The surface this binder covers is built mostly of helices, with a short loop among them, and it mixes greasy side chains with polar and charged ones. It belongs to a death-on-curing family toxin from a type II toxin-antitoxin system of Atopobiaceae.

Target sequence: MGINQKAIELRQEELEAFLIEQAAALTVFIAKDHAFSDGNKRTAQQIPSTMFSRWLKGFDDIKCSDNEMYDEIQGIAKGEVSQVEFATWLKQKIVFK

Starting nanobody: QVQLVETGGGLVQPGGSLRLSCAASGFIFSIYLMGWARQVPGKGLEWVSYIGVDGSAYYQDSVKGRFTISRDNAKSTVYLQMNSLKPEDTAVYYCATLLFDPLLGDFEYSWGQGTQVTVSS

This is the structural model for those sequences.
Amino acid sequence: MGINQKAIELRQEELEAFLIEQAAALTVFIAKDHAFSDGNKRTAQQIPSTMFSRWLKGFDDIKCSDNEMYDEIQGIAKGEVSQVEFATWLKQKIVFK
Amino acid sequence: QVQLVETGGGLVQPGGSLRLSCAASGFIFSIYLMGWARQVPGKGLEWVSYIGVDGSAYYQDSVKGRFTISRDNAKSTVYLQMNSLKPEDTAVYYCATLLFDPLLGDFEYSWGQGTQVTVSS
């Protein structure tokens, strides 16, 4: 099979919403699905920036401190922050070059 | 053991319809964007359509209004309904996703084996 590689690019402007929703869903899953260990939370913290830096054209940063991101992830693990709320928060924090 | 298995391809006359299915296993389907790409003979791969976690859909201009992507999370299956088929839709159609590997801390494409769609009189 000749497609086990990055063969085509997704369209960036139409992809932003999909990437945010994907990042939120995966972050929530990892933050909740394992015994709330610091390792799981640290992995969850890196998912949005990893995804956006790879596939979101013009992405610069998520404008939040490490403490802010940690607090959001803790809220997810405690059931205080929903997936929709986290996706909305991410969208507000994205900075483009 | 991630698997994506496409079915539903075949030979159809112009103006006909086909419904493609992609059965997924080995990962948590409901939290991943799913997509369909196609390999047109003599050309490279192109995205046809993809569907987000929330069900929002994208379509390339050439298929908009004719193709419909949908997902059934309970069956871990994504579908592509193809109506008003044209000869230029002839291609191998692949199901795909971007899977997160927590050991690598990174994403990788996962692709199915493909299903042939041939639109010819």

Every structure and every change in binding described here is computed, not measured. Residues are numbered sequentially along each chain, without an antibody scheme. Mutations are always in the binder, and each round modifies the running best. At first that is the starting nanobody, which the modelling cannot place reliably on the target.

Round 1 makes I28L in CDR1 and V53A in CDR2, where neither Ile28 nor Val53 has known contacts. Is this variant predicted to bind more weakly than the running best, or more strongly?

Result: More weakly, by prediction. Its placement stays uncertain, so no contact explains the loss.

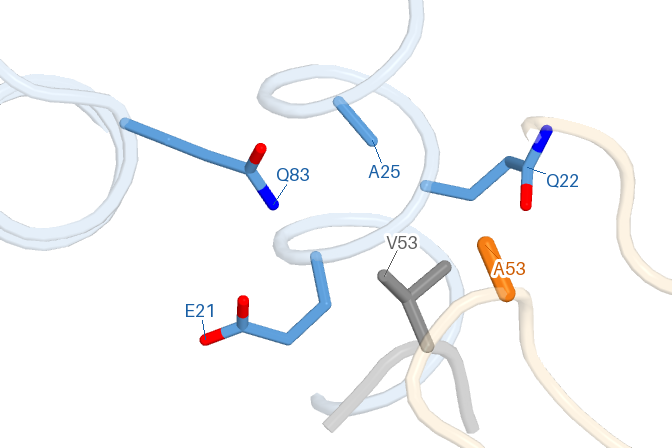
V53A near target Glu21, Gln22 and Ala25, with the old side chain gray, the new one orange and the target's residues blue. The close-ups each come from a single predicted structure, whose polar contacts are dashed; a bond that most other predictions lack is treated as absent in the text.

Round 2 pairs Y50W in CDR2 with L98E in CDR3, again with no established contacts. How is the predicted favourability of binding affected?

Result: It goes down, and the pose is still unsettled. The bulkier ring or the new charge could be responsible.

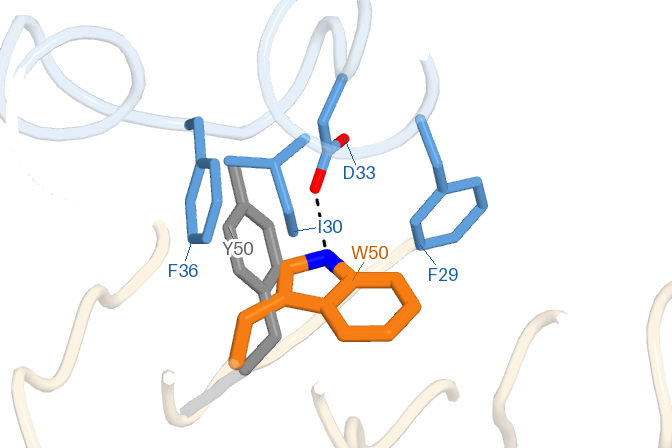
Y50W near target Phe29, Ile30 and Phe36, with the old binder laid onto the new pose.

Round 3 tries Y50T alone, with the partners of Tyr50 still unknown. Plainly, does it help or harm?

Result: It harms predicted binding. No dependable pose emerges, though a small threonine may lack packing surface that the ring offers.

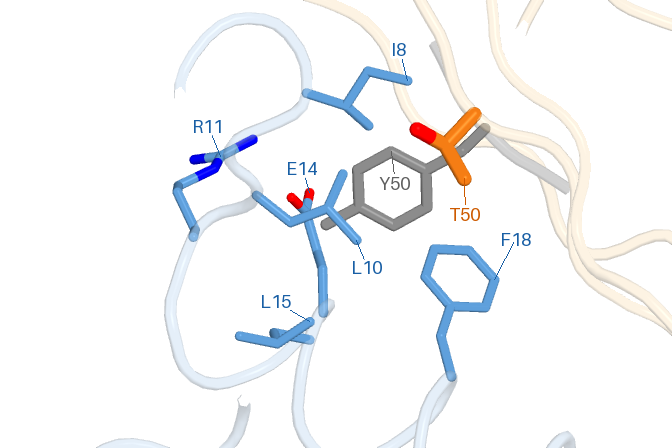
Y50T near target Leu10, Glu14 and Phe18.

Round 4 reverses a CDR3 charge with D106K; what Asp106 touches is undetermined. Does the variant gain or lose predicted affinity?

Result: It loses predicted affinity. A positive charge may be unwelcome here, but there is no firm pose to check this against.

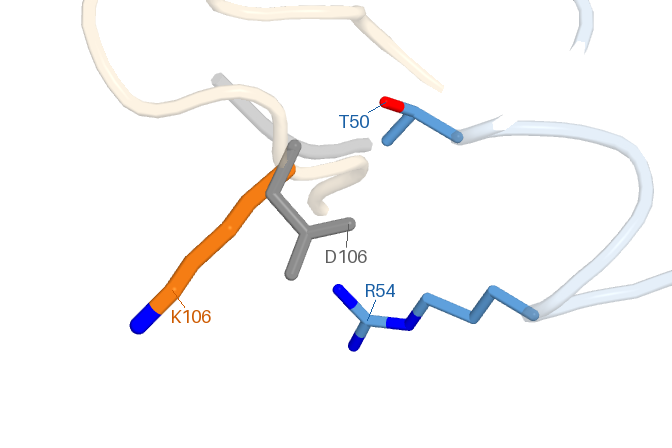
D106K near target Thr50 and Arg54.

Round 5 combines L33D in CDR1 with Y58M in CDR2, neither of which has a known partner. Is binding expected to be weaker or stronger?

Result: Weaker, most likely. The model remains unsure where the binder sits, and the two mutations cannot be told apart.

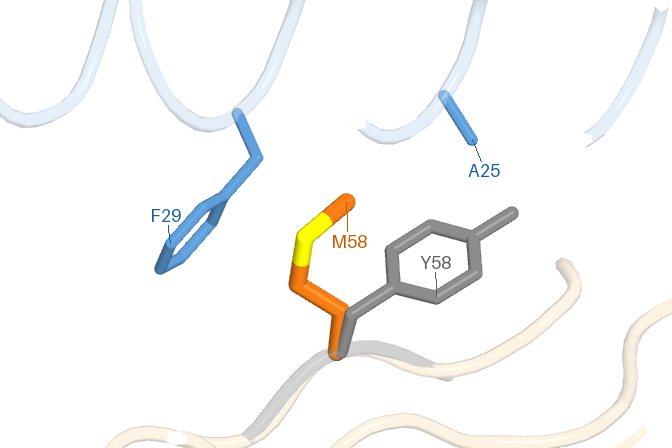
Y58M near target Ala25 and Phe29, with the old binder laid onto the new pose.

Round 6 makes D54G in CDR2, removing the side chain of Asp54, whose contacts are unknown. What happens to the computed favourability of binding?

Result: It goes up, and D54G is carried forward. The binder now has a credible pose, with the Gly54 backbone hydrogen-bonded to target Glu21. The aspartate probably repelled that glutamate, since both are negative.

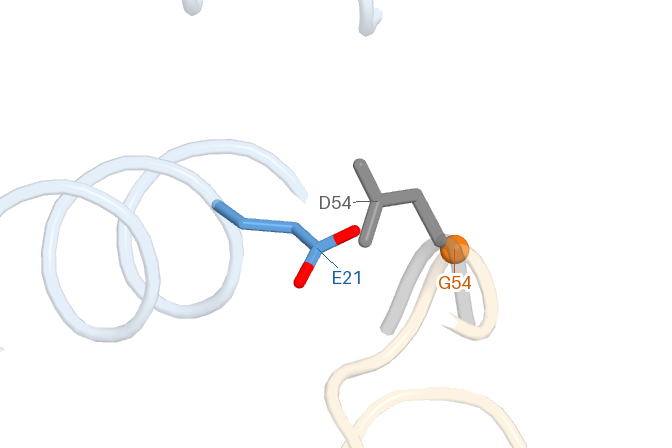
D54G beside target Glu21.

Round 7 makes Y32H in CDR1, where Tyr32 only grazes target Gln22 and Leu26. Does this help or harm?

Result: It harms modelled binding, and the pose becomes unreliable. Such light contacts hardly explain this; the tyrosine may also support the shape of its loop.

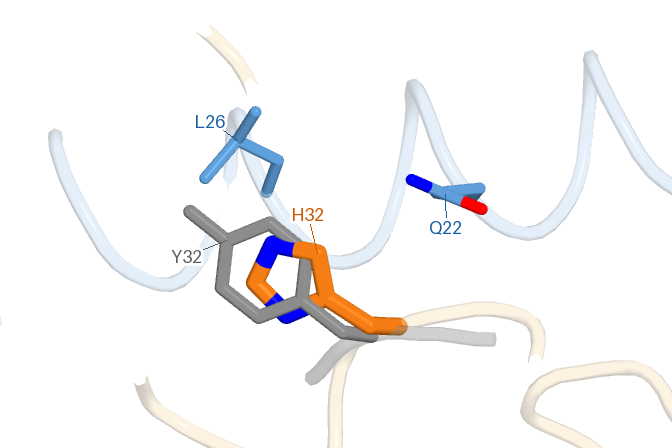
Y32H near target Gln22 and Leu26.

Round 8 joins G54A with F100Y in CDR3. Gly54 has its backbone bond to target Glu21, and Phe100 rests against target Leu26 and Ile47. Is modelled affinity gained or lost?

Result: Neither; predicted affinity is about the same, and the running best stays. Ala54 keeps the bond, while Tyr100 keeps both neighbours and adds target Thr43. Both small additions seem tolerated, unless their effects cancel.

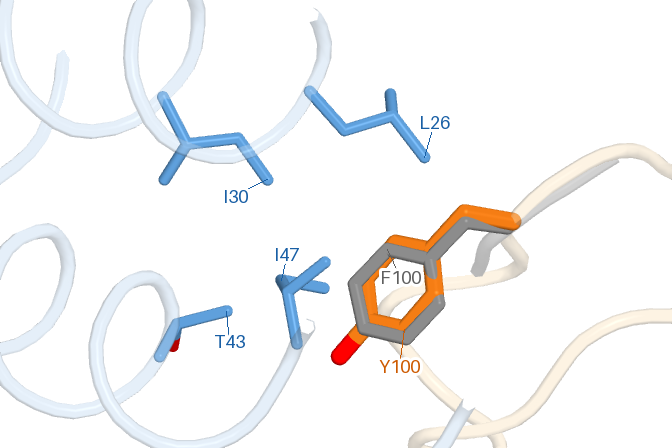
F100Y among target Leu26, Ile30, Thr43 and Ile47.

Round 9 makes I28F and Y32N in CDR1. Ile28 leans on target Phe29, and Tyr32 brushes target Gln22 and Leu26. Should we expect weaker binding or stronger?

Result: Weaker, the prediction says, with no trustworthy pose. Losing Tyr32 again could suffice, but Phe28 may share the blame.

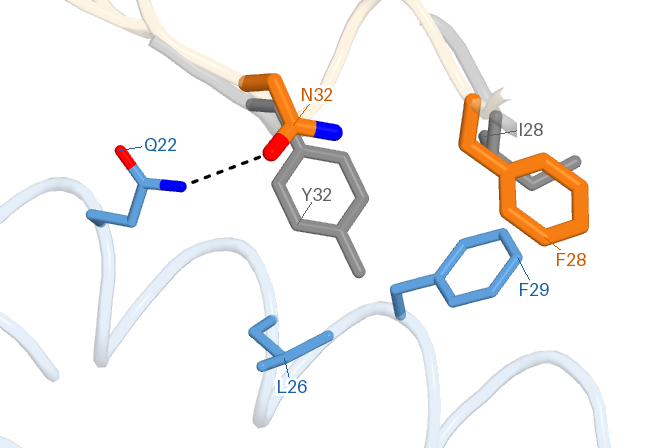
I28F and Y32N near target Gln22, Leu26 and Phe29.

Round 10 removes a hydroxyl from CDR3 with Y109F. Tyr109 lies against target Gln5 and Trp55. How does the predicted favourability of binding respond?

Result: It rises, and Y109F joins the running best. Phe109 keeps target Trp55 and leaves Gln5, while new contacts include binder Phe107 with target Thr50 and binder Tyr94 with target Ile3. A purely nonpolar ring probably suits this spot because a hydroxyl is costly to bury.

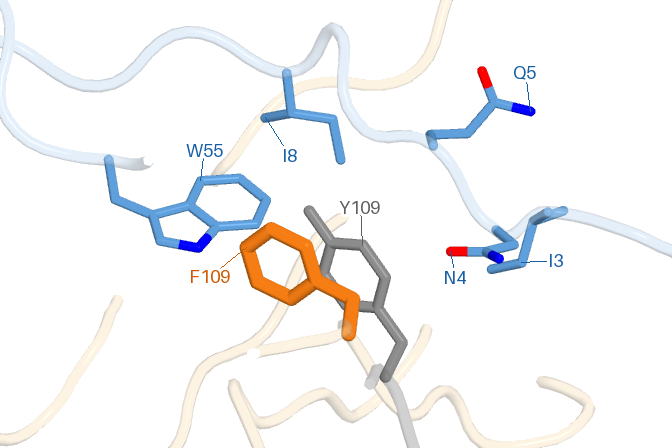
Y109F near target Ile3, Gln5, Ile8 and Trp55.

Round 11 enlarges a CDR1 side chain with I31W. Ile31 contacts target Phe29 and makes a backbone hydrogen bond to target Gln22. Is the mutation a help or a harm?

Result: Neither, really, in the prediction, so it is set aside. Trp31 keeps both interactions and reaches target Leu26, and nearby packing grows. However, binder Ile28 loses target Phe29 and binder Tyr58 loses target Arg11, which may offset the gains.

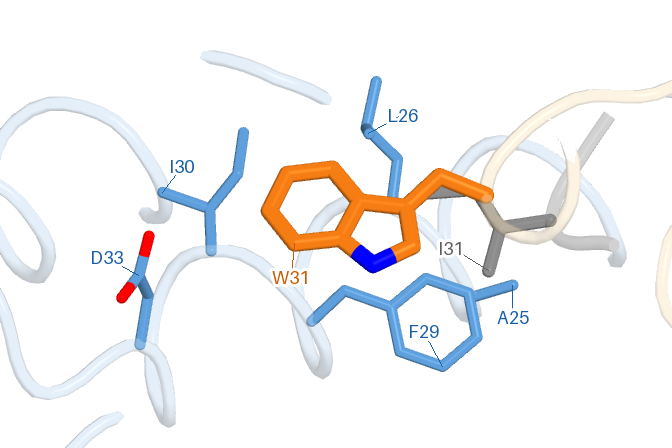
I31W near target Leu26, Phe29 and Ile30.

Round 12 makes Y50Q, where Tyr50 now sits against target Leu10 and Phe18. Is the binder expected to gain affinity or lose it?

Result: It loses computed affinity. Gln50 retains only target Phe18, the pose shifts, and the Gly54 bond to target Glu21 disappears. As with threonine, a polar side chain seems a poor substitute for a ring on this greasy patch.

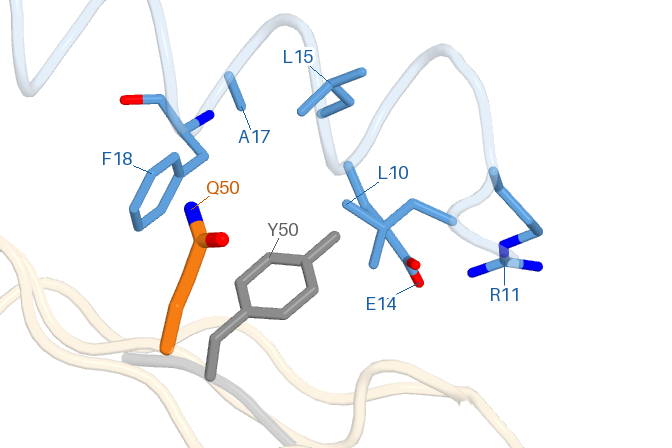
Y50Q near target Leu10, Leu15 and Phe18.

Round 13 brings back I31W alongside M34H, also in CDR1. Ile31 meets target Gln22 and Phe29 as before, and Met34 has no lasting contact with the target. Is this variant predicted to bind more weakly or more strongly?

Result: More strongly, by prediction, and both mutations are kept. Trp31 again adds target Leu26, while His34 has no steady partner. Since I31W alone was neutral, the gain appears to need His34, by itself or with the tryptophan. The contacts do not show why.

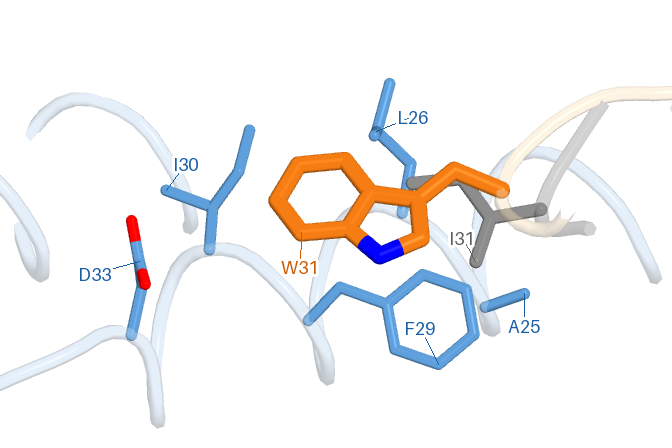
I31W near target Ala25, Leu26, Phe29 and Ile30.

Round 14 makes S56V in CDR2 and E108F in CDR3. Ser56 touches target Phe18, and Glu108 forms a salt bridge with target Arg54. How is the modelled favourability of binding affected?

Result: It goes down sharply. Neither new residue holds a stable contact, and binder Tyr50 and Val53 each lose a neighbour. The broken salt bridge is a plausible cause, though S56V may contribute.

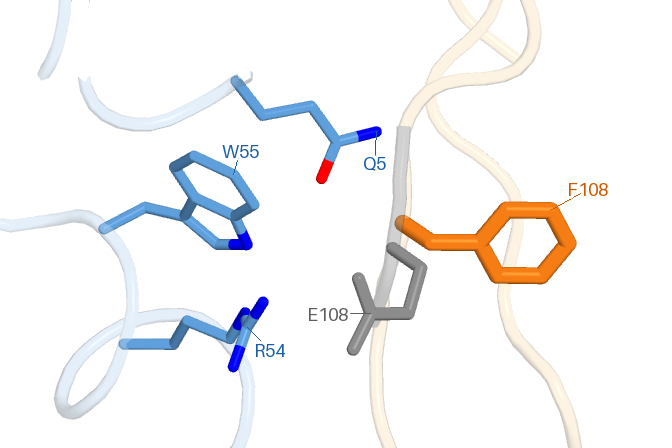
E108F near target Gln5, Arg54 and Trp55.

Round 15 combines W31F and L33T. Trp31 covers target Leu26 and Phe29, Leu33 presses on target Gln22, and both backbones hydrogen-bond to that glutamine. Do these mutations help or harm?

Result: They harm predicted binding badly, and the binder can no longer be placed with confidence. Both shrink a side chain at the interface, so lost packing at either could be the reason.

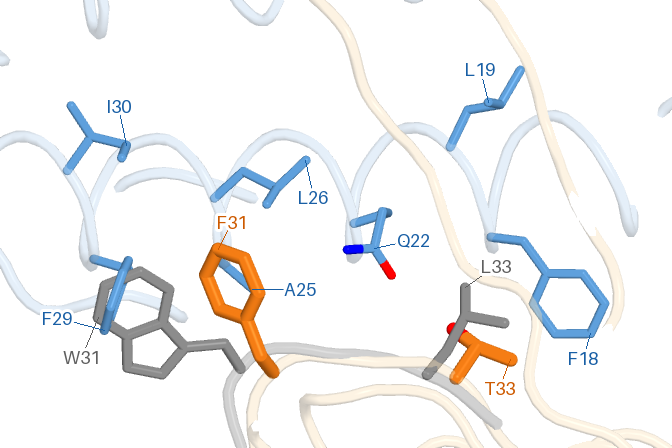
W31F and L33T near target Phe18, Gln22, Leu26 and Phe29.

Round 16 changes the same tryptophan alone with W31S, at its seat on target Leu26 and Phe29. Is computed affinity gained or lost?

Result: A great deal of predicted affinity is lost, along with any reliable pose. Isoleucine and tryptophan both serve here, which suggests the site needs hydrophobic bulk that serine cannot supply.

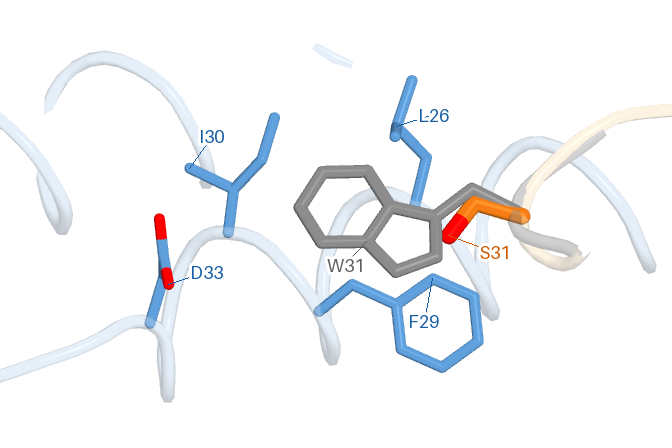
W31S near target Leu26, Phe29 and Ile30, with the variant laid onto the earlier design's pose.

Round 17 makes L33I and D106S. Leu33 packs and hydrogen-bonds with target Gln22, and Asp106 now forms a salt bridge with target Arg54. Would modelled binding be weaker or stronger?

Result: Stronger, by prediction, and both mutations are carried forward. Ile33 keeps its hold on target Gln22 and adds Phe18 and Glu21, while binder Leu98 gains target Phe18 and Met51. Ser106 only skims the arginine, and the Gly54 hydrogen bond goes. Better packing may outweigh these losses, but neither mutation is tested alone.

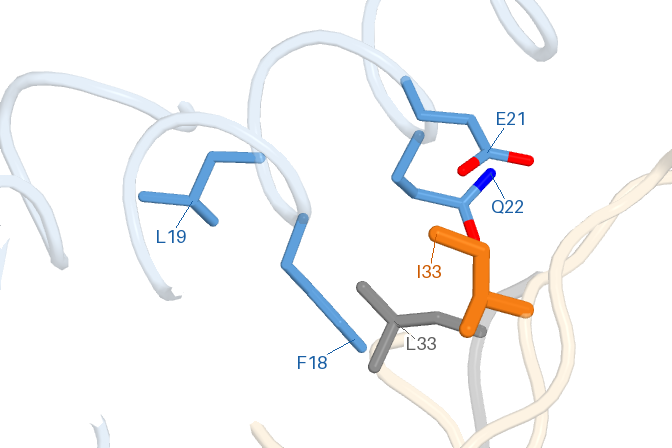
L33I among target Phe18, Leu19, Glu21 and Gln22.

Round 18 pairs G54R with F109H. Gly54 is just within reach of target Glu21, and Phe109 nestles against target Phe18 and Trp55. What becomes of the computed favourability of binding?

Result: It falls steeply, and the pose is no longer dependable. Arginine may be too large despite the nearby glutamate, or histidine too polar for its aromatic neighbours.

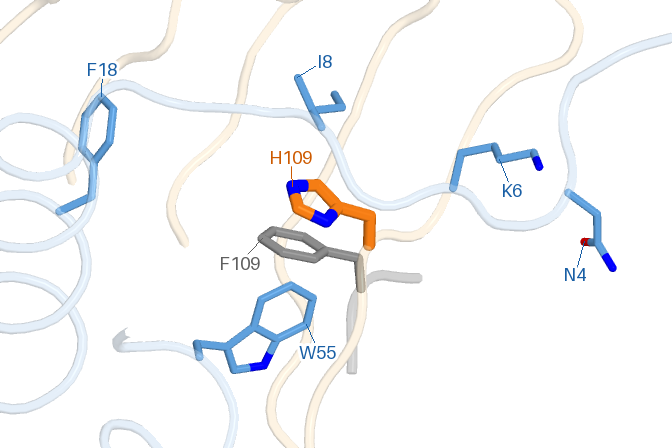
F109H near target Ile8, Phe18 and Trp55.

Round 19 makes L99F in CDR3, where Leu99 has no persistent contact with the target. Does it help or harm?

Result: It greatly harms predicted binding and leaves the placement uncertain. Contacts offer no explanation; perhaps the larger ring distorts CDR3.

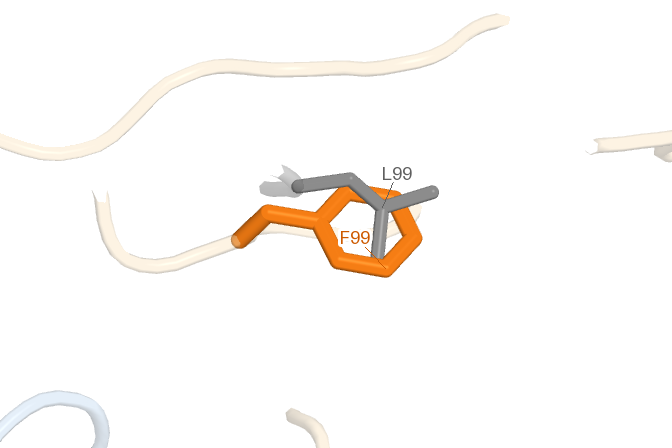
L99F, with the variant laid onto the earlier design's pose and no target residue close enough to be drawn.

The best design overall comes from round 17 and carries I31W, L33I, M34H, D54G, D106S and Y109F. It is predicted to bind far better than the starting nanobody, with a confidently modelled interface.

Final sequence: QVQLVETGGGLVQPGGSLRLSCAASGFIFSWYIHGWARQVPGKGLEWVSYIGVGGSAYYQDSVKGRFTISRDNAKSTVYLQMNSLKPEDTAVYYCATLLFDPLLGSFEFSWGQGTQVTVSS

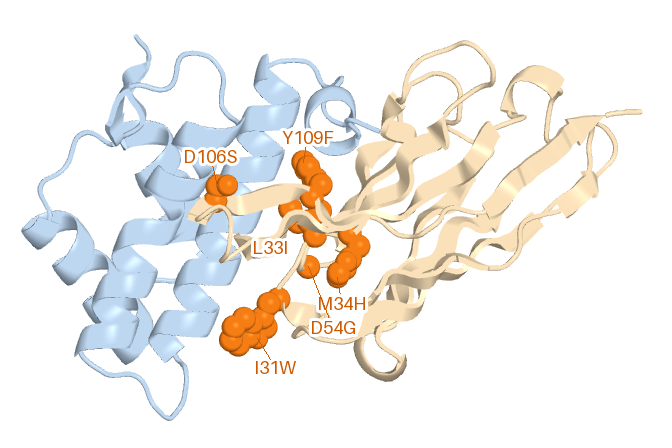
The whole final complex, with the target pale blue, the binder pale orange and the side chains that differ from the start as orange spheres.

So what does this target want? The predictions favor broad hydrophobic coverage anchored by a few polar links. In CDR1, that means a large nonpolar residue at 31 over target Leu26, Phe29 and Ile30, tyrosine at 32, and isoleucine at 33, with the backbones of 31 and 33 bonded to target Gln22. Histidine at 34 appears to help indirectly. In CDR2, they favor tyrosine at 50 against target Phe18 and a small, uncharged residue at 54, while Val53 bonds through its backbone to target Glu21.

In CDR3, the modelled interface rests on Leu98, Phe107 and Phe109, which together cover target Phe18, Leu26, Ile47, Met51 and Trp55, and on Glu108 paired with target Arg54. Binder framework residues Leu45, Trp47, Tyr94 and Trp111 extend the coverage to target Ile3, Ala7, Ile8 and Leu10.

The predictions argue against serine at binder position 31, smaller polar residues at 32 or 50, aspartate at 54, a hydroxyl on the ring at 109, lysine at 106 and phenylalanine at 99. Less certainly, because these changes only came paired with others, they also discourage giving up Glu108, making 33 polar, or placing arginine at 54 or histidine at 109.